Mutating a nanobody against a bacterial virulence factor domain-containing protein

The target is a bacterial virulence factor domain-containing protein, possibly a single domain of it: MAELTVIRWRDIPAQVTAKEGRTTARRLLPDRFQEAIDEAALRAGLFGTDDYLAEWQRDTKPCGDDLEAAVEEEATRIDTAYPVDVLETLARAGGLREGTPA

The starting nanobody, numbered sequentially rather than by an antibody scheme: QLQLQESGPGLVKPSETLSLTCTVSGGPVIARGVRNGWIRQPPGKGLEWIGHISHTGKTFYNPSLENRVTISVDTSKNQFSLKLSSVTAADTAVYYCARVVLTFRGDTVSESEYRGQGTLVTVSS

The predicted pose of the binder on its target:
Amino acid sequence: MAELTVIRWRDIPAQVTAKEGRTTARRLLPDRFQEAIDEAALRAGLFGTDDYLAEWQRDTKPCGDDLEAAVEEEATRIDTAYPVDVLETLARAGGLREGTPA
Amino acid sequence: QLQLQESGPGLVKPSETLSLTCTVSGGPVIARGVRNGWIRQPPGKGLEWIGHISHTGKTFYNPSLENRVTISVDTSKNQFSLKLSSVTAADTAVYYCARVVLTFRGDTVSESEYRGQGTLVTVSS
């Protein structure tokens, strides 16, 4: 069964992977995502701490057999869903979506 | 293998600029996934991340210091630097240069940290 995973720091995505057995595909998101994570972690007081590493999370779901197509489709969806202003808002909030306590 | 070494004056007068340089050996100062930055530890207190510069040249500063901090990189000398302006006695601390490397392997994230030996900077008349 092929599976797709989005790797995120708190609520900010960073990478999309898809795998089936030993076969994998992956796509890093545009630089603005990692930049938002760095800003968020620093504002949250976590950058350079063990707590920063603990905030990395994975969201996994089934995907189709064409692993490269799966990562490209999901990366495109995420790219569209997170314009710069959304990422800036998340970064200023420490990487947490509205209503989530710090 | 990879090593960081701080250099710069150990004594700075109040209101002047604290200036430190970190020399990177055993690898390039800029590479994807690398953040180069500075940490300090005031006497009797915990570590405070000052800020860093990413492989794209974008800087990220601790909000408590951001008005006074400049971090830059010089690839020709394989160095990065810190300038902290308008210092007071509260800026007396041991300053460390640091390098954080994030690596994604499949769906696993790992972090490696390299840190210099530290250099004491005293702000005093």
């Amino acid at each position: 069964m092929a599976e797709l995973t989005v790797i995120r720091w708190r609520d900010i995505p960073a990478q999309v992977t898809a795998k089936e057995g030993r076969t994998t595909a992956r796509r890093l998101l545009p630089d603005r995502f990692q930049e938002a994570i760095d800003e968020a972690a620093l504002r949250a007081g976590l950058f350079g701490t063990d707590d920063y590493l603990a905030e990395w999370q994975r969201d996994t779901k089934p995907c189709g057999d064409d692993l490269e197509a799966a990562v490209e489709e999901e990366a495109t969806r995420i790219d569209t869903a997170y314009p710069v202003d959304v990422l800036e808002t998340l970064a200023r909030a420490g990487g947490l979506r509205e209503g989530t306590p710090a | 293998q990879l090593q960081l070494q701080e250099s710069g004056p150990g004594l700075v007068k109040p209101s002047e600029t604290l200036s430190l340089t970190c020399t990177v050996s055993g690898g390039p100062v800029i590479a994807r996934g690398v953040r180069n930055g500075w940490i300090r530890q005031p006497p009797g207190k915990g570590l405070e991340w000052i800020g860093h510069i990413s492989h794209t040249g974008k800087t990220f500063y601790n909000p408590s210091l951001e008005n006074r901090v400049t971090i830059s990189v010089d690839t020709s000398k394989n160095q990065f630097s810190l300038k902290l302006s308008s210092v007071t006695a509260a800026d007396t601390a041991v300053y460390y240069c640091a390098r954080v490397v994030l690596t994604f392997r499949g769906d696993t994230v790992s972090e490696s940290e390299y840190r210099g030996q530290g250099t004491l900077v005293t702000v005093s008349s």

All structures and outcomes here are computed predictions, untested by experiment.

1. Problem: In the binder's CDR3 loop, Val109 rests against target Trp56. What does V109P do? Solution: Predicted affinity increases, and the mutation is kept. Pro109 still meets Trp56, so the gain may come from proline stiffening the loop.

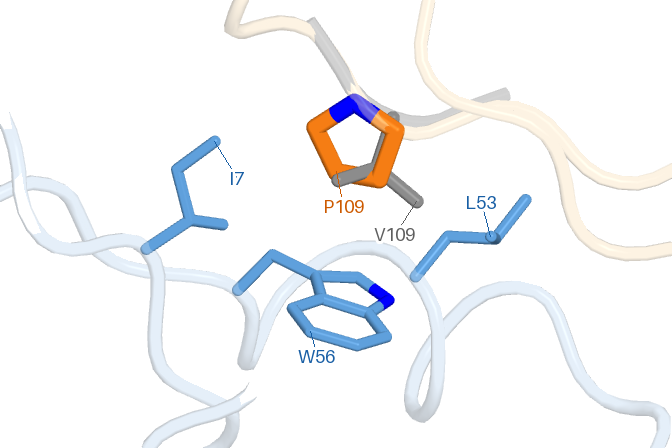
V109P beside target Ile7, Leu53 and Trp56, with the old side chain gray, the new one orange and the target blue. The close-ups each come from a single predicted structure, whose polar contacts are dashed; the text follows the consensus of the predictions, so the two can differ.

2. Problem: Ser54 in CDR2 grazes target Glu35, while in CDR3 Leu102 lies against target Trp56 and the Gly106 backbone hydrogen-bonds to target Gln15. How do S54L, L102F and G106P fare together? Solution: The variant comes out ahead in the prediction, and all three are carried forward. Leu54 covers target Gln34, Glu35 and Asp38, Phe102 reaches target Gln34 as well as Trp56, and the Pro106 backbone bonds to target Arg58. Greater burial and a stiffer loop are plausible reasons, though no single mutation can be credited.

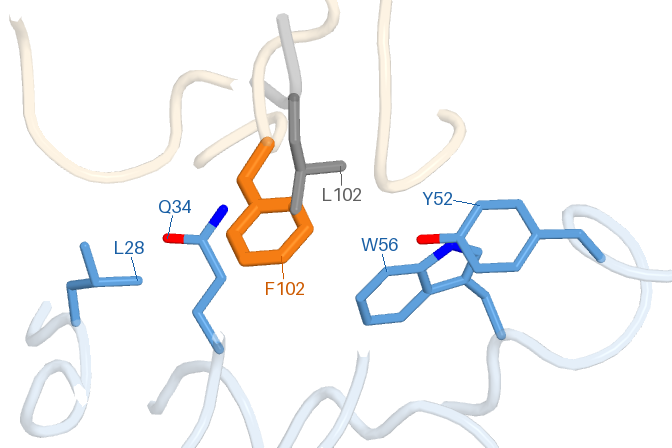
L102F among target Leu28, Gln34, Tyr52 and Trp56.

3. Problem: Phe60 in CDR2 lies across Asp38 and Glu39 on a target helix. What follows from F60R? Solution: Predicted affinity decreases sharply. Arg60 forms a salt bridge with Glu39 but leaves Asp38. A complementary charge apparently cannot replace the ring's broad packing.

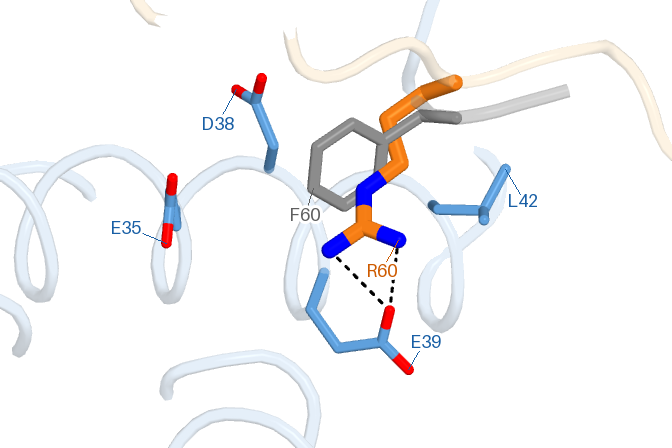
F60R near target Glu35, Asp38, Glu39 and Leu42.

4. Problem: Arg35 in CDR1 leans on target Asp38, forms a salt bridge with it and hydrogen-bonds to target Tyr52. What does R35K change? Solution: It is superior by the score and joins the best design so far. Lys35 keeps both polar interactions, and binder Ser110 gains a hydrogen bond to target Arg58. The slimmer cation may fit this site more easily.

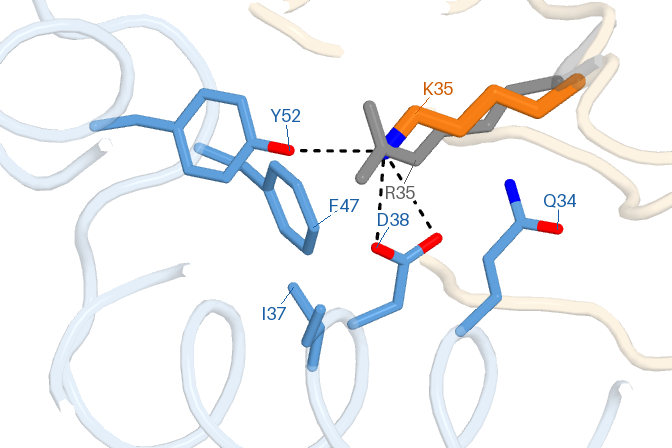
R35K with target Gln34, Ile37, Asp38, Phe47 and Tyr52.

5. Problem: Binder Lys35 now pairs with target Asp38 and bonds to target Tyr52. How does K35V fare? Solution: It comes out far behind in the prediction. No reliable binding arrangement emerges, plausibly because short, uncharged valine can supply neither interaction.

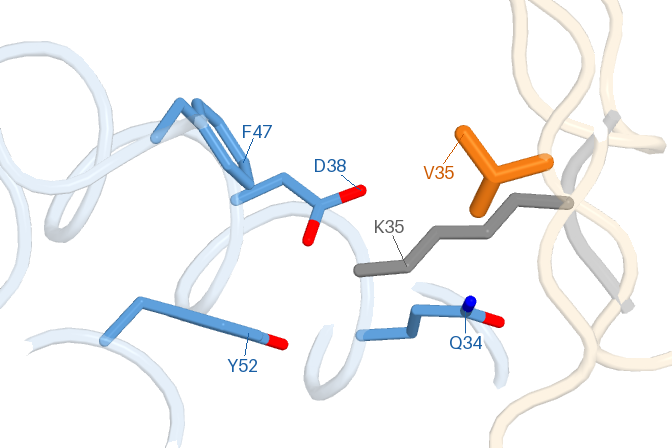
K35V with target Gln34, Asp38, Phe47 and Tyr52.

6. Problem: Arg32 in CDR1 engages target Leu28, Leu29 and Asp31; His52 in CDR2 meets target Asp38 and Phe47; Glu111 in CDR3 meets target Tyr52 and Trp56. What do R32Y, H52M and E111Y do together? Solution: They are predicted to weaken binding greatly. The nanobody shifts, with Tyr32 on target Leu28, Met52 on target Leu42 and Phe47, and Tyr111 on target Tyr52 and Leu53. Each position loses its polar bonds, which probably costs more than the new packing returns.

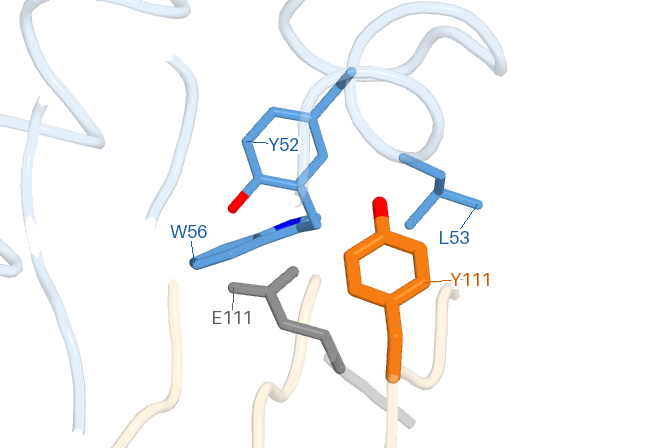
E111Y beside target Tyr52, Leu53 and Trp56.

7. Problem: Binder Lys35 bonds to target Asp38 and Tyr52, Phe60 covers target Asp38 and Glu39, and Thr103 in CDR3 brushes target Gln15. What about K35R, F60T and T103S? Solution: This variant is far inferior by the score. Arg35 keeps the salt bridge but bonds to target Gln34 instead of Tyr52, Thr60 meets target Leu42 and Phe47, and Ser103 has no lasting partner. Undoing R35K and removing the ring may both contribute.

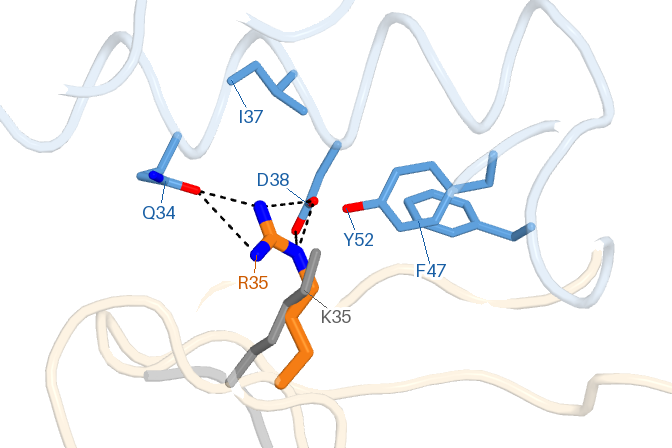
K35R with target Gln34, Ile37, Asp38, Phe47 and Tyr52.

8. Problem: Pro106 in CDR3 now only skims target Arg58. What does P106K do? Solution: Predicted affinity decreases. Lys106 makes glancing contact with target Lys19 and Arg58, while binder Arg105 and Thr108 lose their backbone bonds to Arg58. Proline may serve by shaping the loop for its neighbors.

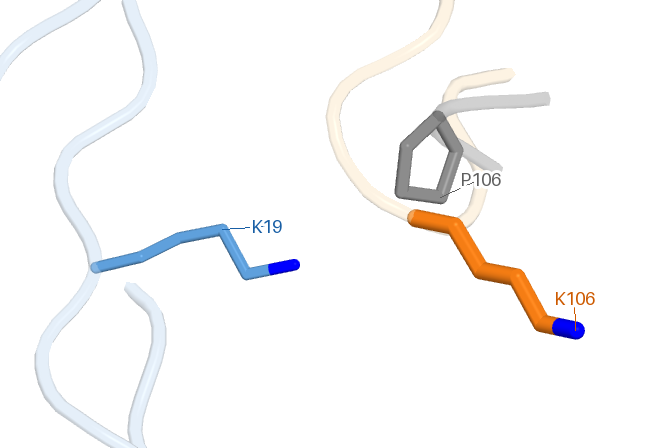
P106K near target Lys19, with the old binder laid onto the new pose.

9. Problem: Binder Arg32 rests on target Leu28, bonds to the backbone of target Leu29 and forms a salt bridge with target Asp31. What happens when R32E reverses its charge? Solution: Predicted affinity is about the same, and Arg32 stays. Glu32 retains only the Leu28 contact, suggesting that arginine's polar bonds add little net benefit, perhaps because water competes for them.

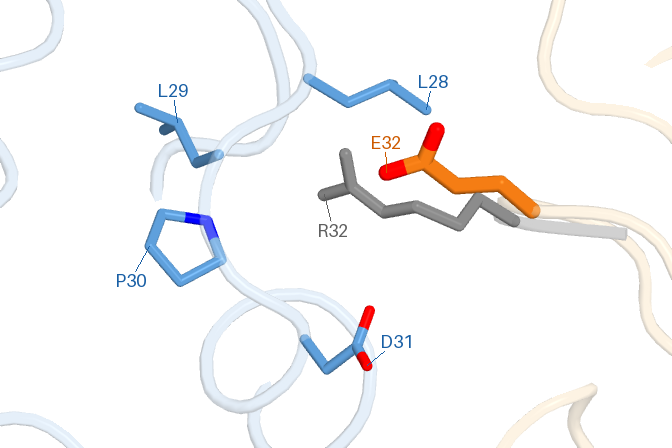
R32E beside target Leu28, Leu29, Pro30 and Asp31.

10. Problem: Gly33 in CDR1 scarcely reaches target Leu28 and Gln34. How does G33L fare? Solution: It comes out behind in the prediction. Leu33 settles against Leu28, but binder Phe102 loses target Ala14 and Leu28, and binder Phe104 loses target Arg26. The added side chain seems to displace CDR3.

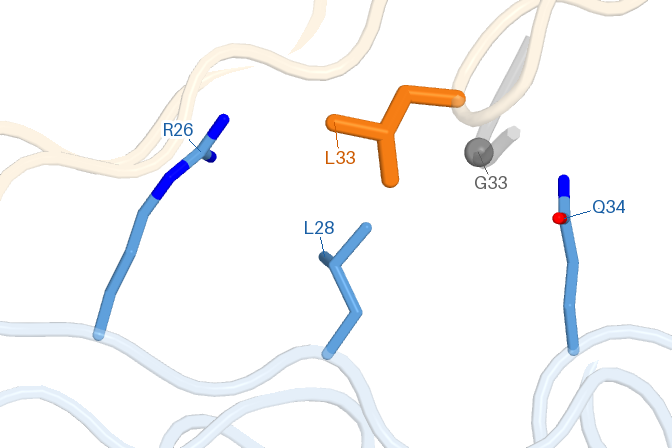
G33L near target Arg26, Leu28 and Gln34.

11. Problem: Binder Arg32 engages target Leu28, Leu29 and Asp31; in CDR3, Phe104 lies on target Arg26 and the Arg105 backbone bonds to target Arg58. What do R32Y, F104W and R105I yield? Solution: Predicted affinity decreases steeply. Tyr32 loses only Asp31, and Trp104 spreads over target Ile7, Gln15, Thr17 and Arg26. Ile105 makes no stable contact, however, and binder Thr108 also releases Arg58. A rearranged CDR3 may be responsible, though the mutations' effects cannot be separated.

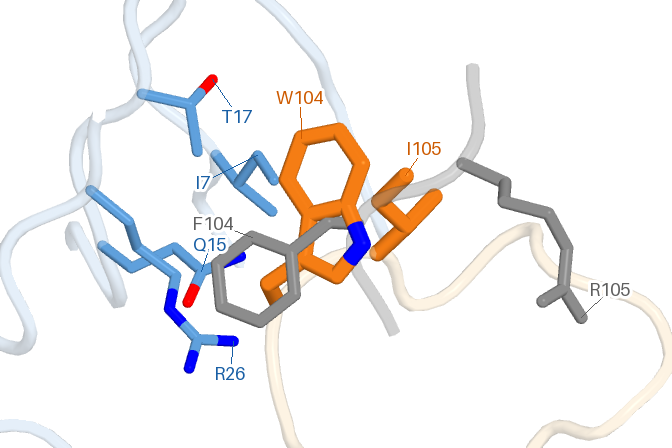
F104W and R105I with target Ile7, Gln15, Thr17 and Arg26.

12. Problem: Binder Lys35 links target Asp38 and Tyr52. What does the small polar side chain of K35T do there? Solution: It is predicted to weaken binding greatly. Thr35 hydrogen-bonds to target Gln34 but reaches neither former partner. Polarity alone seems insufficient without length and positive charge.

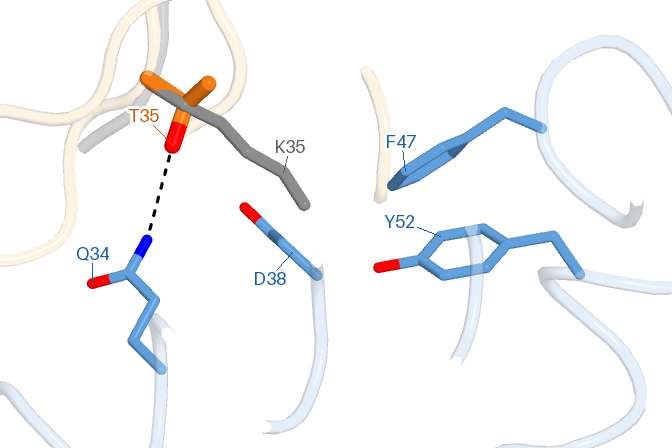
K35T with target Gln34, Asp38, Phe47 and Tyr52.

13. Problem: Binder Pro106 has only a faint contact with target Arg58. How does P106R compare? Solution: It is far inferior by the score. Arg106 finds no steady partner, binder Phe102 leaves target Ala14 and Leu28, and binder Phe104 trades target Arg26 for Ile7. This again points to loop shape.

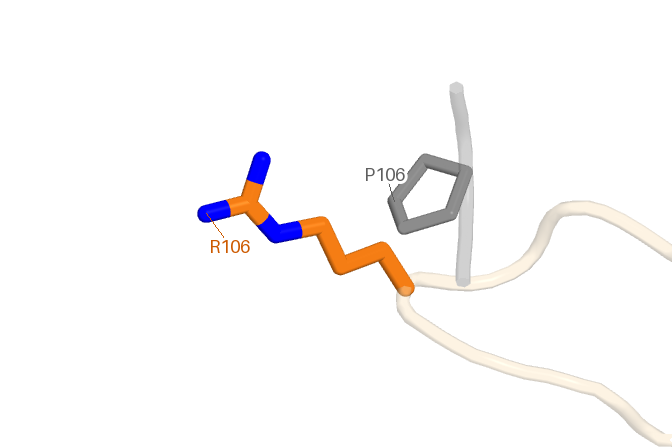
P106R, with the old binder laid onto the new pose and no target residue close enough to draw.

14. Problem: Binder Gly33 grazes target Leu28 and Gln34, Val101 in CDR3 has no stable contact, and Glu111 bonds to target Tyr52 while touching Trp56. What follows from G33N, V101I and E111Y? Solution: The variant comes out behind in the prediction. Neither Asn33 nor Ile101 engages the target, and Tyr111 meets only target Leu53. The lost Tyr52 bond or the accompanying shifts of binder Phe102 and Phe104 could explain this.

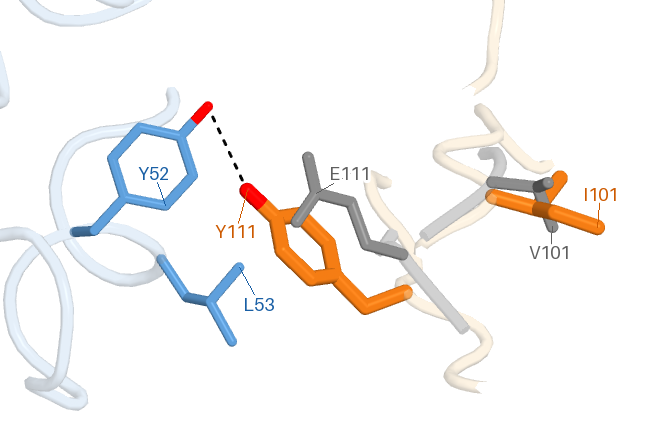
E111Y and V101I with target Tyr52 and Leu53, the old binder laid onto the new pose.

15. Problem: Phe102 in CDR3 sits among target Ala14, Leu28, Gln34 and Trp56. What does F102M do? Solution: The two designs are about level by the score, and Phe102 stays. Met102 touches target Ala14, Gln15 and Leu28, so a sizable nonpolar side chain appears sufficient even without a ring.

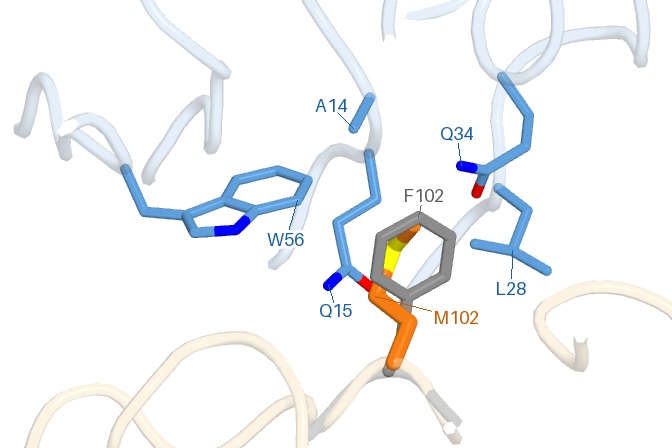
F102M among target Ala14, Gln15, Leu28, Gln34 and Trp56.

16. Problem: Binder Lys35 bonds to target Asp38 and Tyr52, Thr56 in CDR2 touches target Asp31 and bonds to Glu35, and Phe102 meets target Ala14, Leu28, Gln34 and Trp56. How do K35F, T56N and F102H fare? Solution: They come out far behind in the prediction. The nanobody's placement is too uncertain to assign contacts. Losing the charge at position 35 is a likely cause, given K35V and K35T, but the other mutations may contribute.

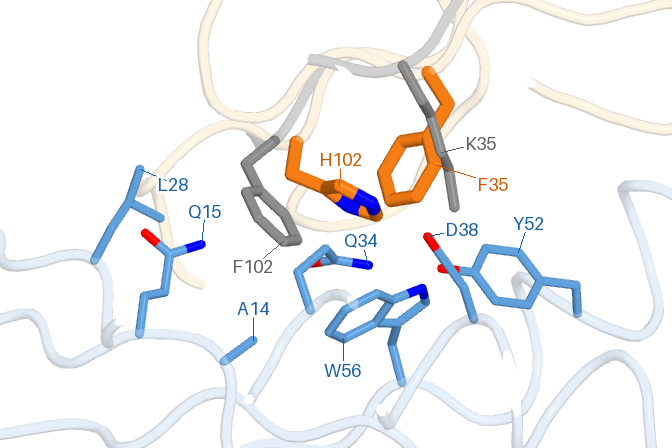
F102H and K35F with target Ala14, Gln15, Leu28, Gln34, Asp38, Tyr52 and Trp56.

17. Problem: Binder Phe60 covers target Asp38 and Glu39. What happens with another hydrophobic residue, in F60L? Solution: Predicted affinity decreases greatly. Leu60 keeps Asp38 but exchanges Glu39 for target Leu42, while binder Leu54 and Thr56 lose some packing against the helix. The flat ring may help seat CDR2 as a whole.

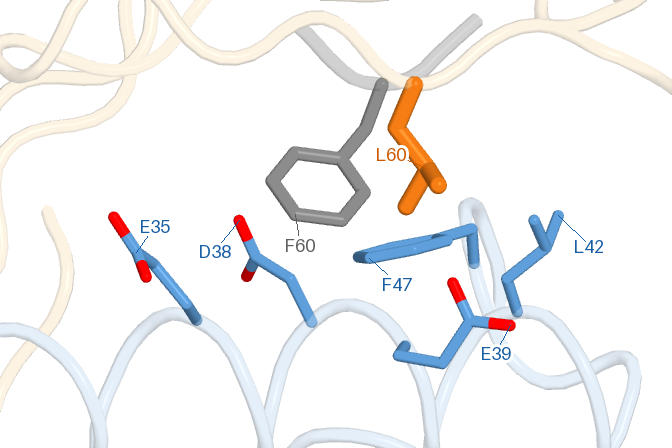
F60L near target Glu35, Asp38, Glu39, Leu42 and Phe47.

18. Problem: Binder Pro106 just brushes target Arg58. What does P106G, a return to the starting residue, do? Solution: It is predicted to weaken binding substantially. Gly106 has no lasting contact, and although binder Asp107 gains a salt bridge to Arg58, binder Phe102 and Phe104 lose partners. With lysine and arginine also falling short, proline's constrained backbone is the likeliest explanation.

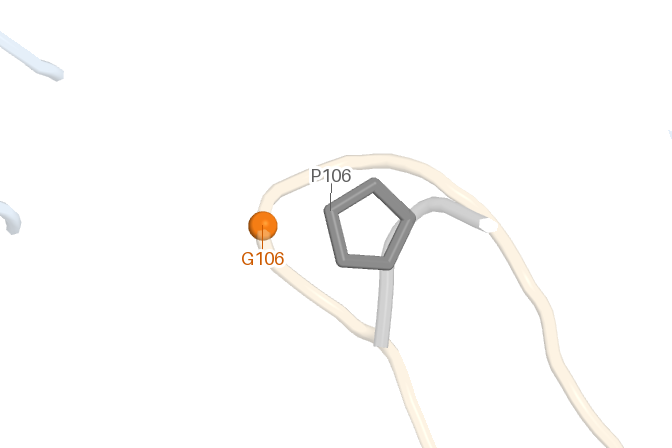
P106G, with the old binder laid onto the new pose and no target residue close enough to draw.

19. Problem: In CDR2, His55 bonds to target Asp31 and Lys58 lies along target Glu35; in CDR3, Ser110 touches target Trp56 and bonds to Arg58. What do H55N, K58N and S110W produce? Solution: The variant is far inferior by the score. Asn58 bonds to Glu35, but Asn55 hardly reaches Asp31 and Trp110 holds no steady contact. Binder Arg32 and Lys35 lose polar bonds too, suggesting a wider disturbance that cannot be assigned to one mutation.

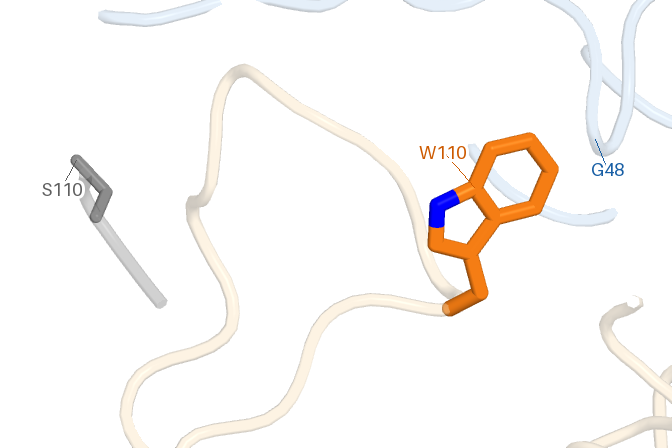
S110W near target Gly48, with the old binder laid onto the new pose.

The best design overall is variant 4, which carries R35K, S54L, L102F, G106P and V109P. It comes out far ahead of the start in the prediction, with a confidently modelled interface.

Its sequence is: QLQLQESGPGLVKPSETLSLTCTVSGGPVIARGVKNGWIRQPPGKGLEWIGHILHTGKTFYNPSLENRVTISVDTSKNQFSLKLSSVTAADTAVYYCARVVFTFRPDTPSESEYRGQGTLVTVSS

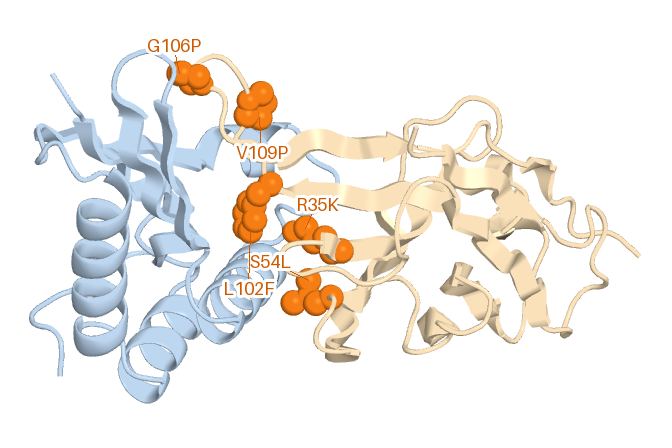
The whole final complex, with the target pale blue, the binder pale orange and side chains that differ from the start as orange spheres.

What, then, does this target want from a binder? Along its acidic helix, the predictions favor a long cation at binder position 35, preferably lysine, to reach target Asp38 and nearby Tyr52, and phenylalanine at position 60 over target Asp38 and Glu39. Binder His52, His55 and Thr56 add hydrogen bonds to this helix, Leu54 adds packing, and framework Trp49 covers target Leu42 and Phe47, although none of these is tested alone.

Against the target's strands, the predictions favor a CDR3 with prolines at 106 and 109 and a large nonpolar residue, phenylalanine or methionine, at 102. In that arrangement, Ser110 and the backbones of Arg105 and Thr108 bond to target Arg58, and Glu111 bonds to target Tyr52.

The predictions disfavor uncharged residues at binder position 35, arginine or leucine in place of Phe60, bulk at Gly33 and replacement of Pro106, whereas position 32 tolerates even a reversed charge. Above all, they favor preserving the lysine, the ring at 60 and the shape of CDR3 over adding contacts at their expense.